The target is a lipocalin-like domain-containing protein from Dysgonomonas.

Target sequence: MKHLSCVLLVVLVISCSSDNENEPEYIDNSLLWGSWYRKDTSVDSTVYIFKTDLCTSEYWETWPTTSKVDSYSWTYKLTKDNIILNDKHERPYKLAGNKLSVFENKSTWIEYTKVE

Starting nanobody, numbered sequentially along the chain: QVQLQESGGGLVQAGGSLRLSCAASGTTVSRNINGWYRQAPGKEREFVATIRIGGSTYYADSVKGRFTISRDNAKNTVYLQMNSLKPEDTAVYYCAVVVMTGFRTRYWGQGTQVTVSS

Co-folded model of the target and the binder:
């Protein structure tokens, strides 16, 4: 369930009260929804699928035929600057048009392309 | 922090053999997809071999039958046994790991030079 209210509720909570709230300011995540693709090498690729509150990573190989080999899912929340997986793992991100970039390993921006 | 260190490269005559090693830290090789890639001067990095978590392997056509990828879980190390080496196998060889925690991330080693003289 995606809500514009994630951003509005966090903003409203901050506006109405500042009592001991230690939560990040979560924002609407609907611009992430869908599938995002990257060809990693000549033999494999990665797809991320964002739904309302779940991100699924799929690993695809071209051998023996193109197929999904593995998948894994996390809960996620979005802040202005980060995707937060399983309430623990922050990853800086950028959205621009049909490109999603995620900063991985504290060193590298990885770019994915929206798939429709 | 995941780190990969290749070793075992060097100069070898055509027809010879080398075994490359990729020692990993910060991740467990048995839980990852491991691979070897190579890059000759002026060329793009190309796939050589991969091994899945369950042990299934796949090889580029140019090395099939001559190269074998394996891993030793106790040493946390991935190997590439290279037999019947040819001058066209000359390249920097990189090991790679796909780690499945958080966002899927591919890590690369710094590479080891293999030179095959005729």

Every structure and outcome here reflects a prediction model's view of the interface, not a lab measurement.

The first variant changes the binder's CDR2: arginine 52 to glycine, serine 56 to asparagine and threonine 57 to asparagine. In the starting design, the initial reference, Arg52 forms a salt bridge with target Glu61 and hydrogen-bonds to the backbone of target Trp63. Arg52 and Ser56 also rest against Trp63, while Thr57 grazes it. The variant is predicted to bind less strongly than the reference. No reliable pose emerges. Losing the salt bridge is a plausible cause, but the mutations cannot be separated.

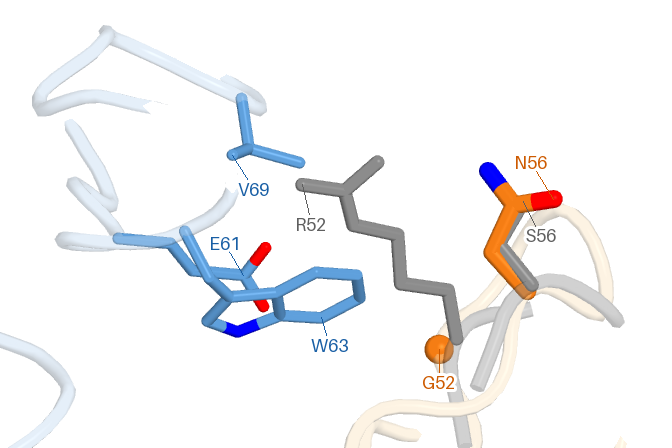
Arginine 52 to glycine and serine 56 to asparagine, overlaid on the reference pose, with old side chains gray, new ones orange, and target Glu61, Trp63 and Val69 blue. Each close-up shows one of several predicted models, with close polar atoms joined by dashes; the text counts only contacts that most of the models share.

Next come threonine 50 to asparagine, arginine 106 to glycine and tyrosine 107 to alanine. Binder Thr50 lies against target Trp63; in CDR3, Arg106 pairs with target Asp44 and Tyr107 brushes target Asn105. Compared with the reference, these mutations produce looser predicted binding. The binder's placement becomes uncertain, perhaps because Asp44 loses its positive partner.

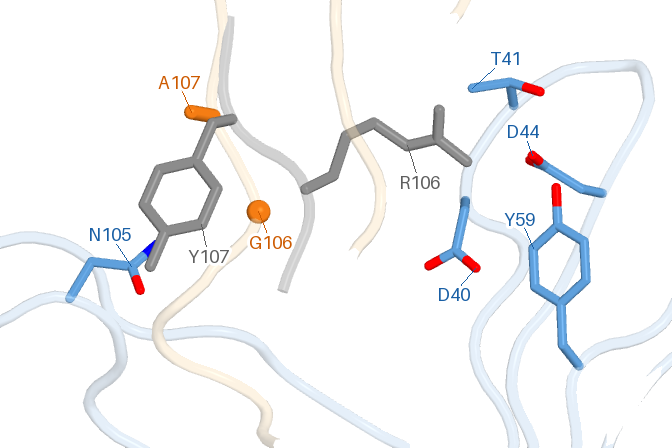
Arginine 106 to glycine and tyrosine 107 to alanine, overlaid on the reference pose near target Asp44 and Asn105.

Arginine 52 to tyrosine is combined with glycine 102 to threonine and tyrosine 107 to arginine. Binder Arg52 holds target Glu61 and Trp63, while Gly102 and Tyr107 skim target Trp74 and Asn105, respectively. In the modelled complex, this variant binds far less favorably than the reference. There is no dependable pose to inspect, though a neutral tyrosine cannot replace arginine's charge.

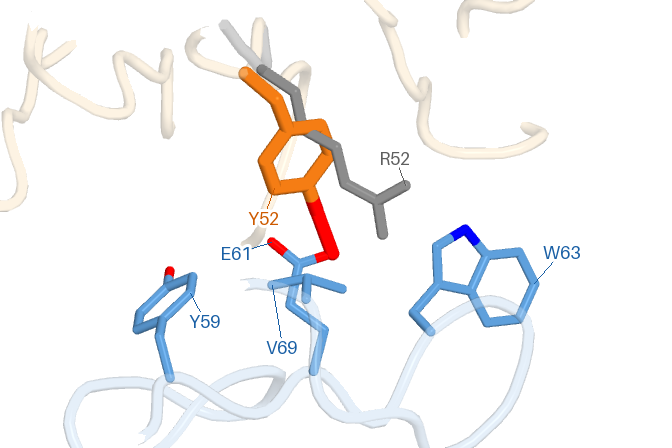
Arginine 52 to tyrosine, with target Tyr59, Glu61 and Trp63.

Threonine 101 to glutamate alters a CDR3 residue with no steady target contact. Given this mutation, the model expects essentially unaltered binding, so the reference stays. Glu101 reaches target His89, and binder Met100 shifts from target Asp70 to Tyr72, apparently for little net gain.

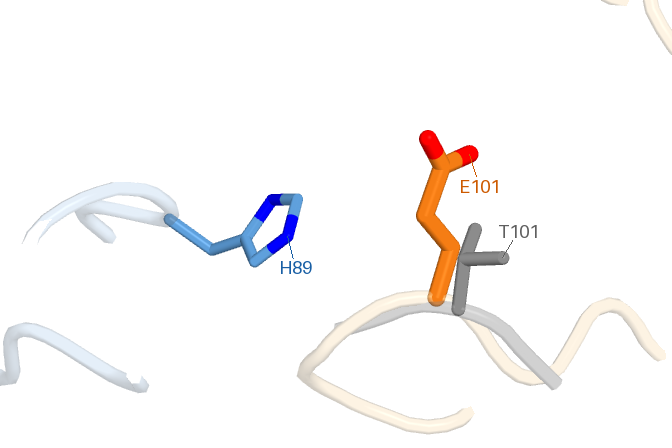
Threonine 101 to glutamate, with target His89.

Threonine 57 to glutamine replaces a binder residue that only grazes target Trp63. The variant is predicted to bind less strongly than the reference. It yields no trustworthy pose, and so faint an original contact does not explain the loss.

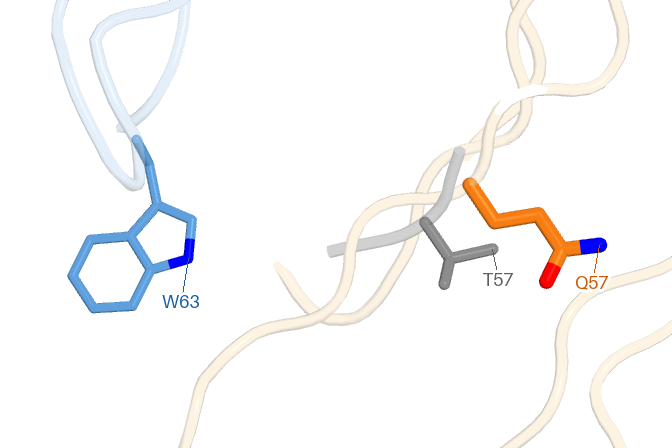
Threonine 57 to glutamine, with target Trp63.

Arginine 52 to threonine changes only the binder's partner for target Glu61 and Trp63. Relative to the reference, it produces looser computed binding. The complex is not confidently placed, but this isolated mutation suggests that the site needs arginine's reach and positive charge.

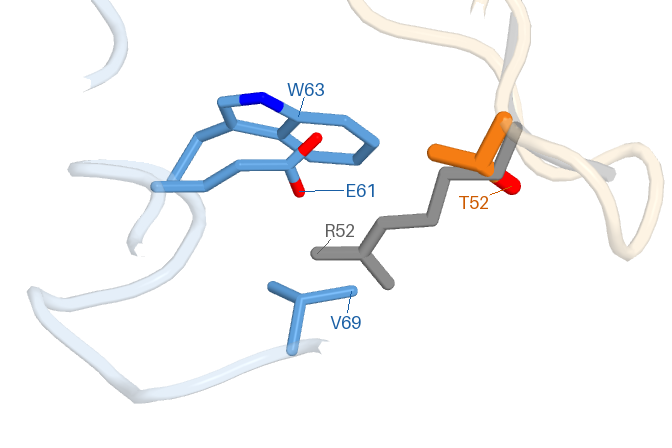
Arginine 52 to threonine, overlaid on the reference pose near target Glu61, Trp63 and Val69.

Tyrosine 58 to arginine replaces a CDR2 ring lying against target Val43 and Trp63. In the modelled complex, the variant binds more favorably and becomes the reference. Arg58 hydrogen-bonds to both residues' backbones and forms a salt bridge with target Glu61. Binder Phe47 now meets Trp63, while Thr50 and Arg52 let go of it. In this background, the added polar contacts probably outweigh the lost ones.

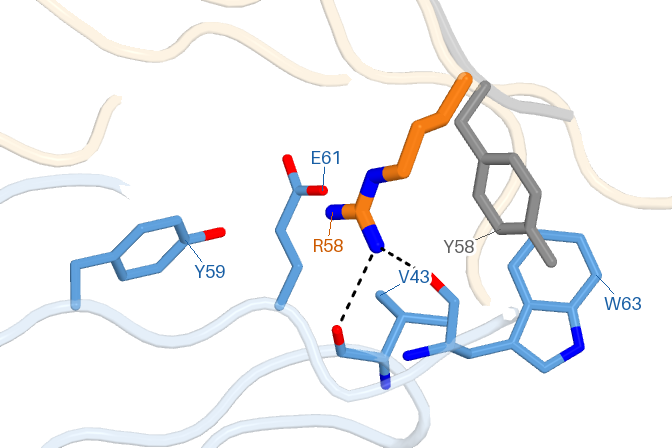
Tyrosine 58 to arginine, with target Val43, Glu61 and Trp63.

Tyrosine 59 to phenylalanine removes a hydroxyl from a binder residue at the fringe of target Trp63. The model expects about the same binding, and the mutation is not kept. Phe59 remains just as peripheral, suggesting that the hydroxyl contributes little.

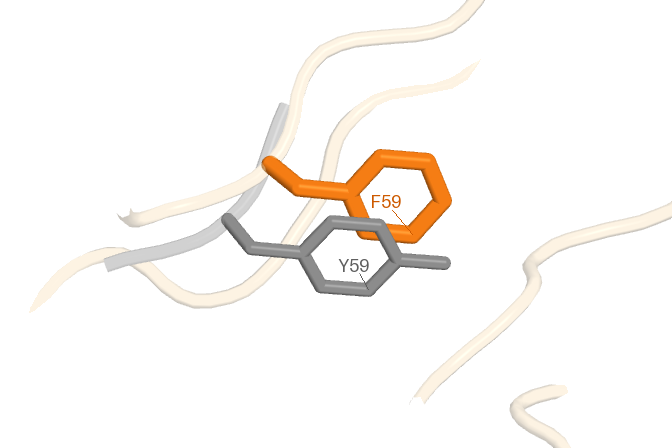
Tyrosine 59 to phenylalanine, with no target residue near enough to draw.

Three CDR3 mutations come together: methionine 100 to leucine, threonine 101 to glutamate and arginine 104 to tyrosine. Met100 skims target Asp70 and Tyr72, and Thr101 has no steady partner. Arg104 lies against target Thr46 and Tyr59, its backbone hydrogen-bonded to target Tyr48. The variant is predicted to bind far more strongly and becomes the reference.

Binder Tyr104 keeps those contacts, spreads over target Ser57, Glu58 and Tyr72, and hydrogen-bonds to Asp70. Leu100 settles against Tyr72, the backbones of binder Glu101 and Gly102 bond to that same residue, and Gly102 also bonds to Ser57. A broad ring with a polar tip may seat the loop better on the target's strands. Glu101 made little difference alone, which points toward the other two mutations without isolating either.

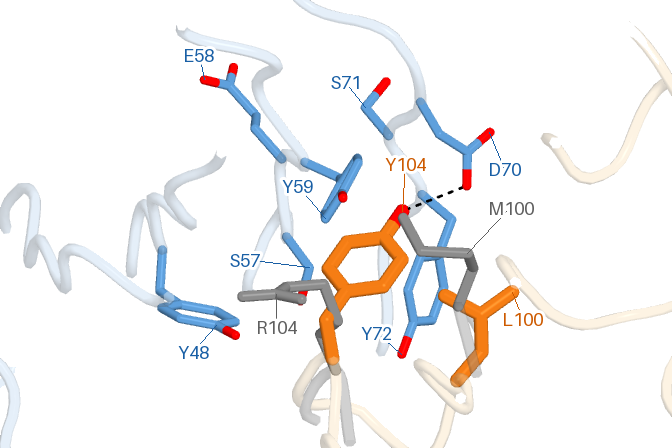
Arginine 104 to tyrosine and methionine 100 to leucine, with target Ser57, Tyr59, Asp70 and Tyr72.

The next variant carries arginine 52 to serine, glycine 102 to tyrosine and phenylalanine 103 to tyrosine. Binder Arg52 contacts target Glu61 and Val69, and the Gly102 backbone bonds to target Ser57, Tyr72 and Trp74. Phe103 occupies a largely hydrophobic target patch including Tyr48, Phe50, Trp74, Leu85 and Val102. The mutations produce much looser predicted binding than the reference. Ser52 has no steady contact, Tyr102 bonds to target Arg91 in place of glycine's partners, and Tyr103 leaves part of the patch while bonding to target His89. Added bulk and polarity may displace CDR3, compounding the lost salt bridge.

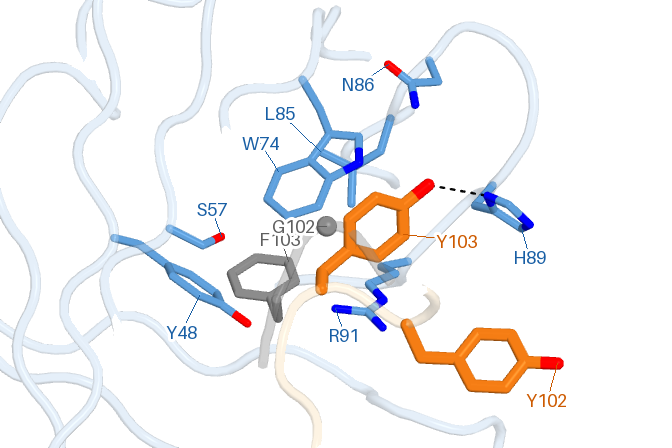
Phenylalanine 103 to tyrosine and glycine 102 to tyrosine, with target Trp74, Leu85, His89 and Arg91.

Tyrosine 104 to proline accompanies threonine 105 to valine and tyrosine 107 to isoleucine. Binder Tyr104 spans the strands around target Tyr59 and bonds to Asp70, while Thr105 and Tyr107 hydrogen-bond to target Glu104 and Asn105, respectively. In complex with the target, the variant is predicted to bind less favorably than the reference. The replacements keep some packing but lose those bonds, and binder Gly102 releases target Ser57 and Tyr72. Nonpolar contact alone seems a poor substitute here.

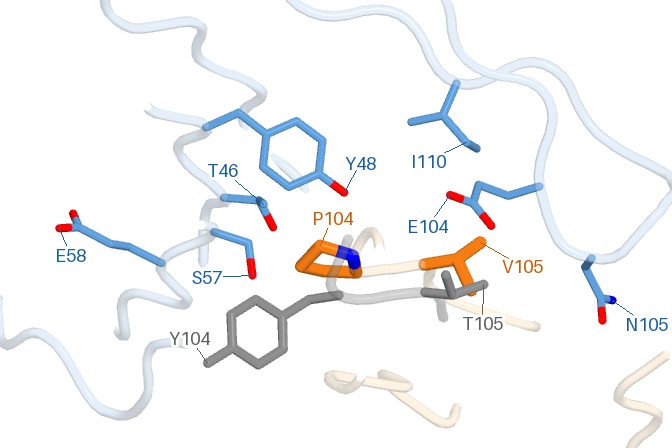
Tyrosine 104 to proline and threonine 105 to valine, with target Thr46, Tyr48, Glu104 and Ile110.

Arginine 58 to serine is joined by leucine 100 to asparagine and phenylalanine 103 to leucine. Binder Arg58 engages target Val43, Glu61 and Trp63, Leu100 meets target Tyr72, and Phe103 fills the hydrophobic patch. The model expects greatly diminished binding. Ser58 loses the salt bridge and hydrogen bonds, Asn100 still meets Tyr72, and Leu103 covers less of the patch. The smaller side chains at 58 and 103 may both contribute.

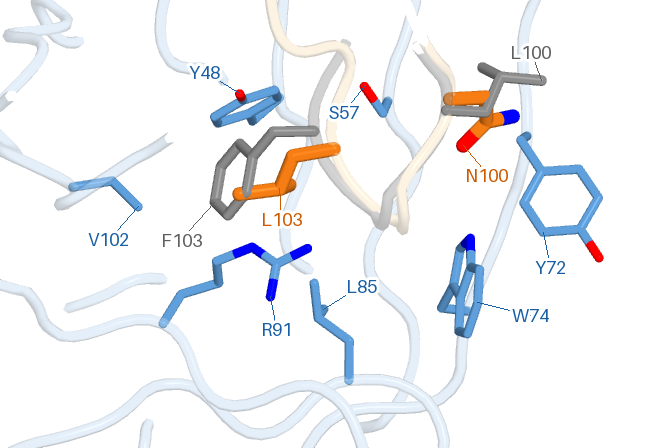
Phenylalanine 103 to leucine and leucine 100 to asparagine, with target Tyr48, Tyr72, Leu85 and Arg91.

Asparagine 32 to tyrosine is paired with arginine 58 to tyrosine, a return to the starting residue. Asn32, in CDR1, has no steady target contact; Arg58 bonds to target Val43, Glu61 and Trp63. The variant is predicted to bind more strongly and becomes the reference. Tyr58 rests on Val43 and Trp63, and binder Thr50 and Arg52 regain their hold on Trp63. Tyr32 finds no steady partner. This arrangement may suit the remodelled CDR3, or Tyr32 may act indirectly; the contacts do not settle which.

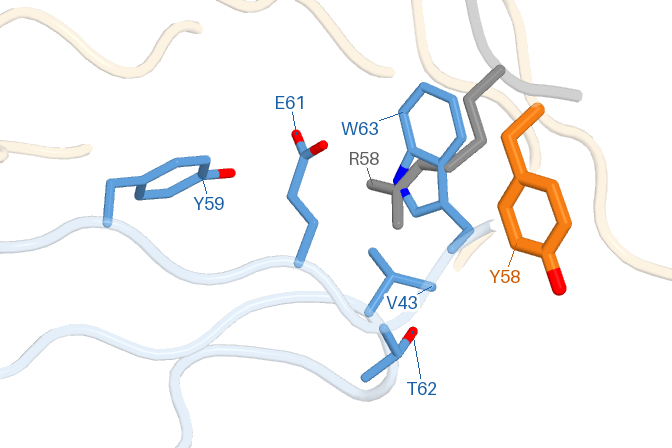
Arginine 58 to tyrosine, with target Val43, Glu61 and Trp63.

Arginine 52 to alanine and arginine 106 to lysine alter the binder's salt-bridge partners for target Glu61 and Asp44. Against the reference, they produce far looser computed binding. Both bridges disappear, and binder Thr50 and Ser56 leave target Trp63, although Lys106 keeps a backbone bond to target Asn105. Positive charge alone seems insufficient to hold Asp44, but the share of each mutation is unknown.

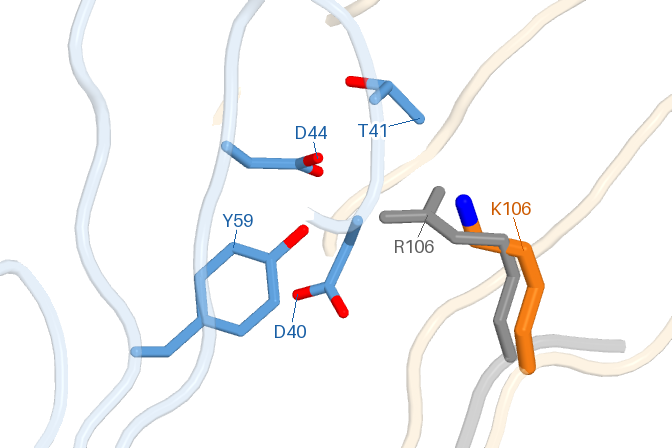
Arginine 106 to lysine, with target Asp40, Thr41 and Asp44.

Glycine 102 to leucine, phenylalanine 103 to isoleucine and tyrosine 104 to glutamine rework the middle of CDR3. Gly102 bonds to target Ser57 and Trp74, Phe103 sits among target Tyr48, Ile83 and Leu85, and Tyr104 bonds to target Asp70 and Ser71. In the modelled complex, the variant binds far less favorably than the reference. Leu102 takes over contact with Leu85, Ile103 loses Ile83 and Leu85, and Gln104 gives up Asp70 and Ser71. The new contacts apparently cannot replace the fit of a glycine followed by two aromatic rings.

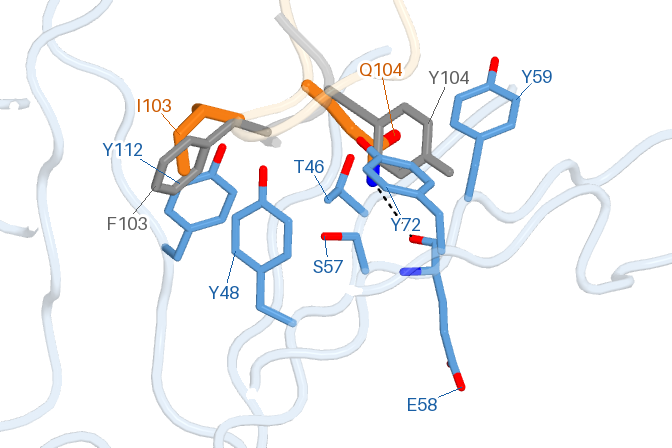
Tyrosine 104 to glutamine and phenylalanine 103 to isoleucine, with target Tyr48, Glu58, Tyr59 and Tyr72.

Isoleucine 33 to valine shortens a CDR1 side chain resting on target Tyr59. The model expects practically unaltered binding, and the reference stands. Val33 reaches the same ring, so the extra carbon appears dispensable.

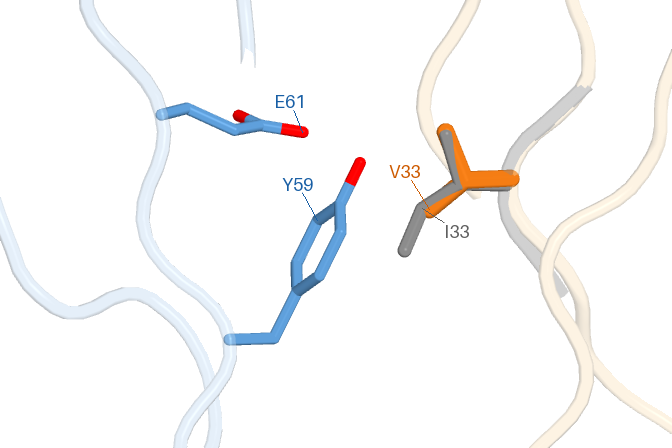
Isoleucine 33 to valine, with target Tyr59 and Glu61.

Threonine 50 to asparagine and tyrosine 58 to isoleucine change two binder residues against target Trp63, with Tyr58 also touching target Val43. The variant is predicted to bind about as strongly as the reference, which is retained. Ile58 lies against target Trp63 and Pro64, while Asn50 makes only glancing contacts. Binder Arg52 and Ser56 lose Trp63, suggesting that the packing around this ring can vary while the Glu61 salt bridge persists.

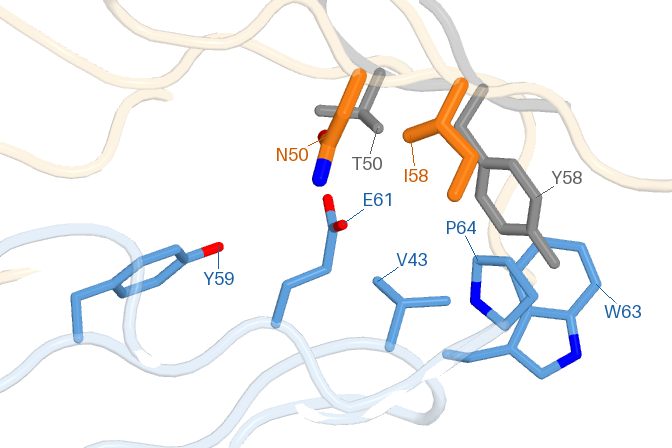
Tyrosine 58 to isoleucine and threonine 50 to asparagine, with target Val43, Trp63 and Pro64.

Arginine 52 to glycine comes with glycine 102 to proline and arginine 106 to glycine. The arginines pair with target Glu61 and Asp44, and the Gly102 backbone bonds to target Ser57 and Trp74. These mutations produce much looser predicted binding than the reference. No convincing pose remains. Glycines cannot form either salt bridge and proline lacks a backbone amide hydrogen, so several anchors probably fail together.

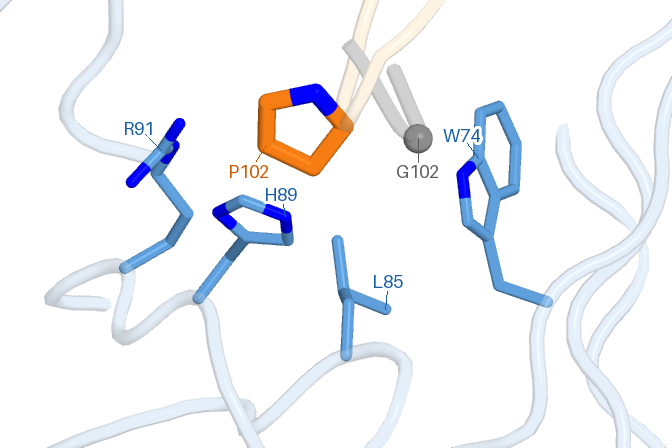
Glycine 102 to proline, with target Trp74, Leu85, His89 and Arg91.

Arginine 106 to asparagine changes just the binder residue that pairs with target Asp44 and bonds through its backbone to target Asn105. In complex with the target, the variant is predicted to bind far less favorably than the reference. The model cannot place it reliably. Since this mutation stands alone, it marks Arg106 as important, most likely through its salt bridge.

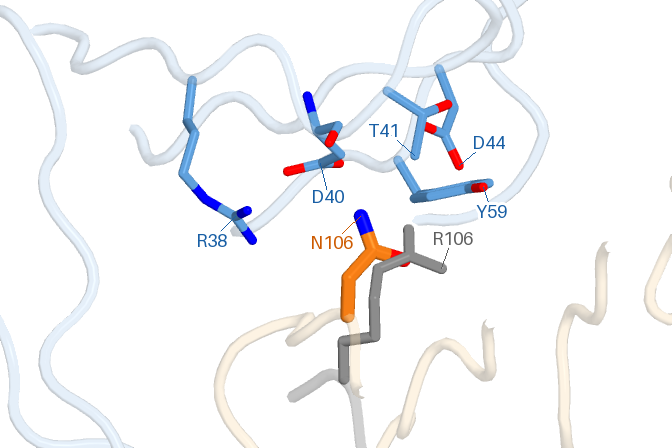
Arginine 106 to asparagine, with target Asp40, Thr41 and Asp44.

The best design overall carries asparagine 32 to tyrosine, methionine 100 to leucine, threonine 101 to glutamate and arginine 104 to tyrosine, with position 58 back at tyrosine. Its interface is confidently modelled, and it is predicted to bind far more strongly than the starting nanobody.

Final sequence: QVQLQESGGGLVQAGGSLRLSCAASGTTVSRYINGWYRQAPGKEREFVATIRIGGSTYYADSVKGRFTISRDNAKNTVYLQMNSLKPEDTAVYYCAVVVLEGFYTRYWGQGTQVTVSS

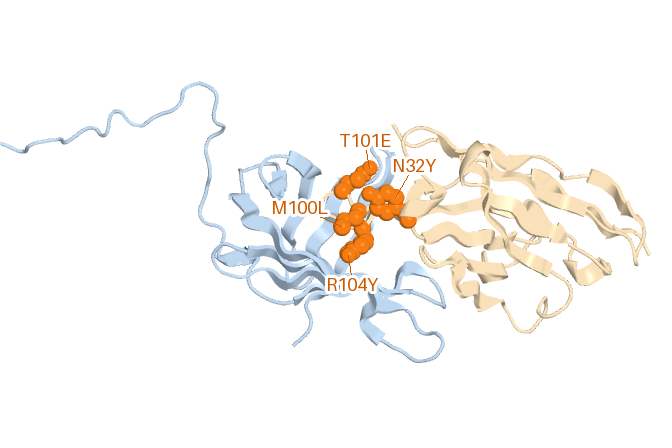
The whole final complex, with the target pale blue, the binder pale orange and side chains that differ from the start as orange spheres.

The predictions favor a binder with two arginine anchors, Arg52 for target Glu61 and Arg106 for target Asp44, and a CDR3 fitted closely to the target's strands. In that loop they favor a small Gly102 with its backbone free to hydrogen-bond, Phe103 in the hydrophobic patch around target Tyr48 and Leu85, and Tyr104 lying across target Ser57 to Tyr59 and bonding to Asp70. Binder Leu100 adds packing against target Tyr72 and Trp74, and Glu101 pairs with target Arg91 in the final model. Support for these loop residues comes from combined mutations, so they are best treated as a set.

Around target Val43 and Trp63 the predictions allow more freedom: tyrosine, arginine and isoleucine each serve at binder position 58 in some background, and valine can likewise stand in at position 33 against target Tyr59. They disfavor replacing either anchor arginine, putting glutamine at binder position 57, and combinations that enlarge Gly102 or strip the aromatic rings from Phe103 and Tyr104.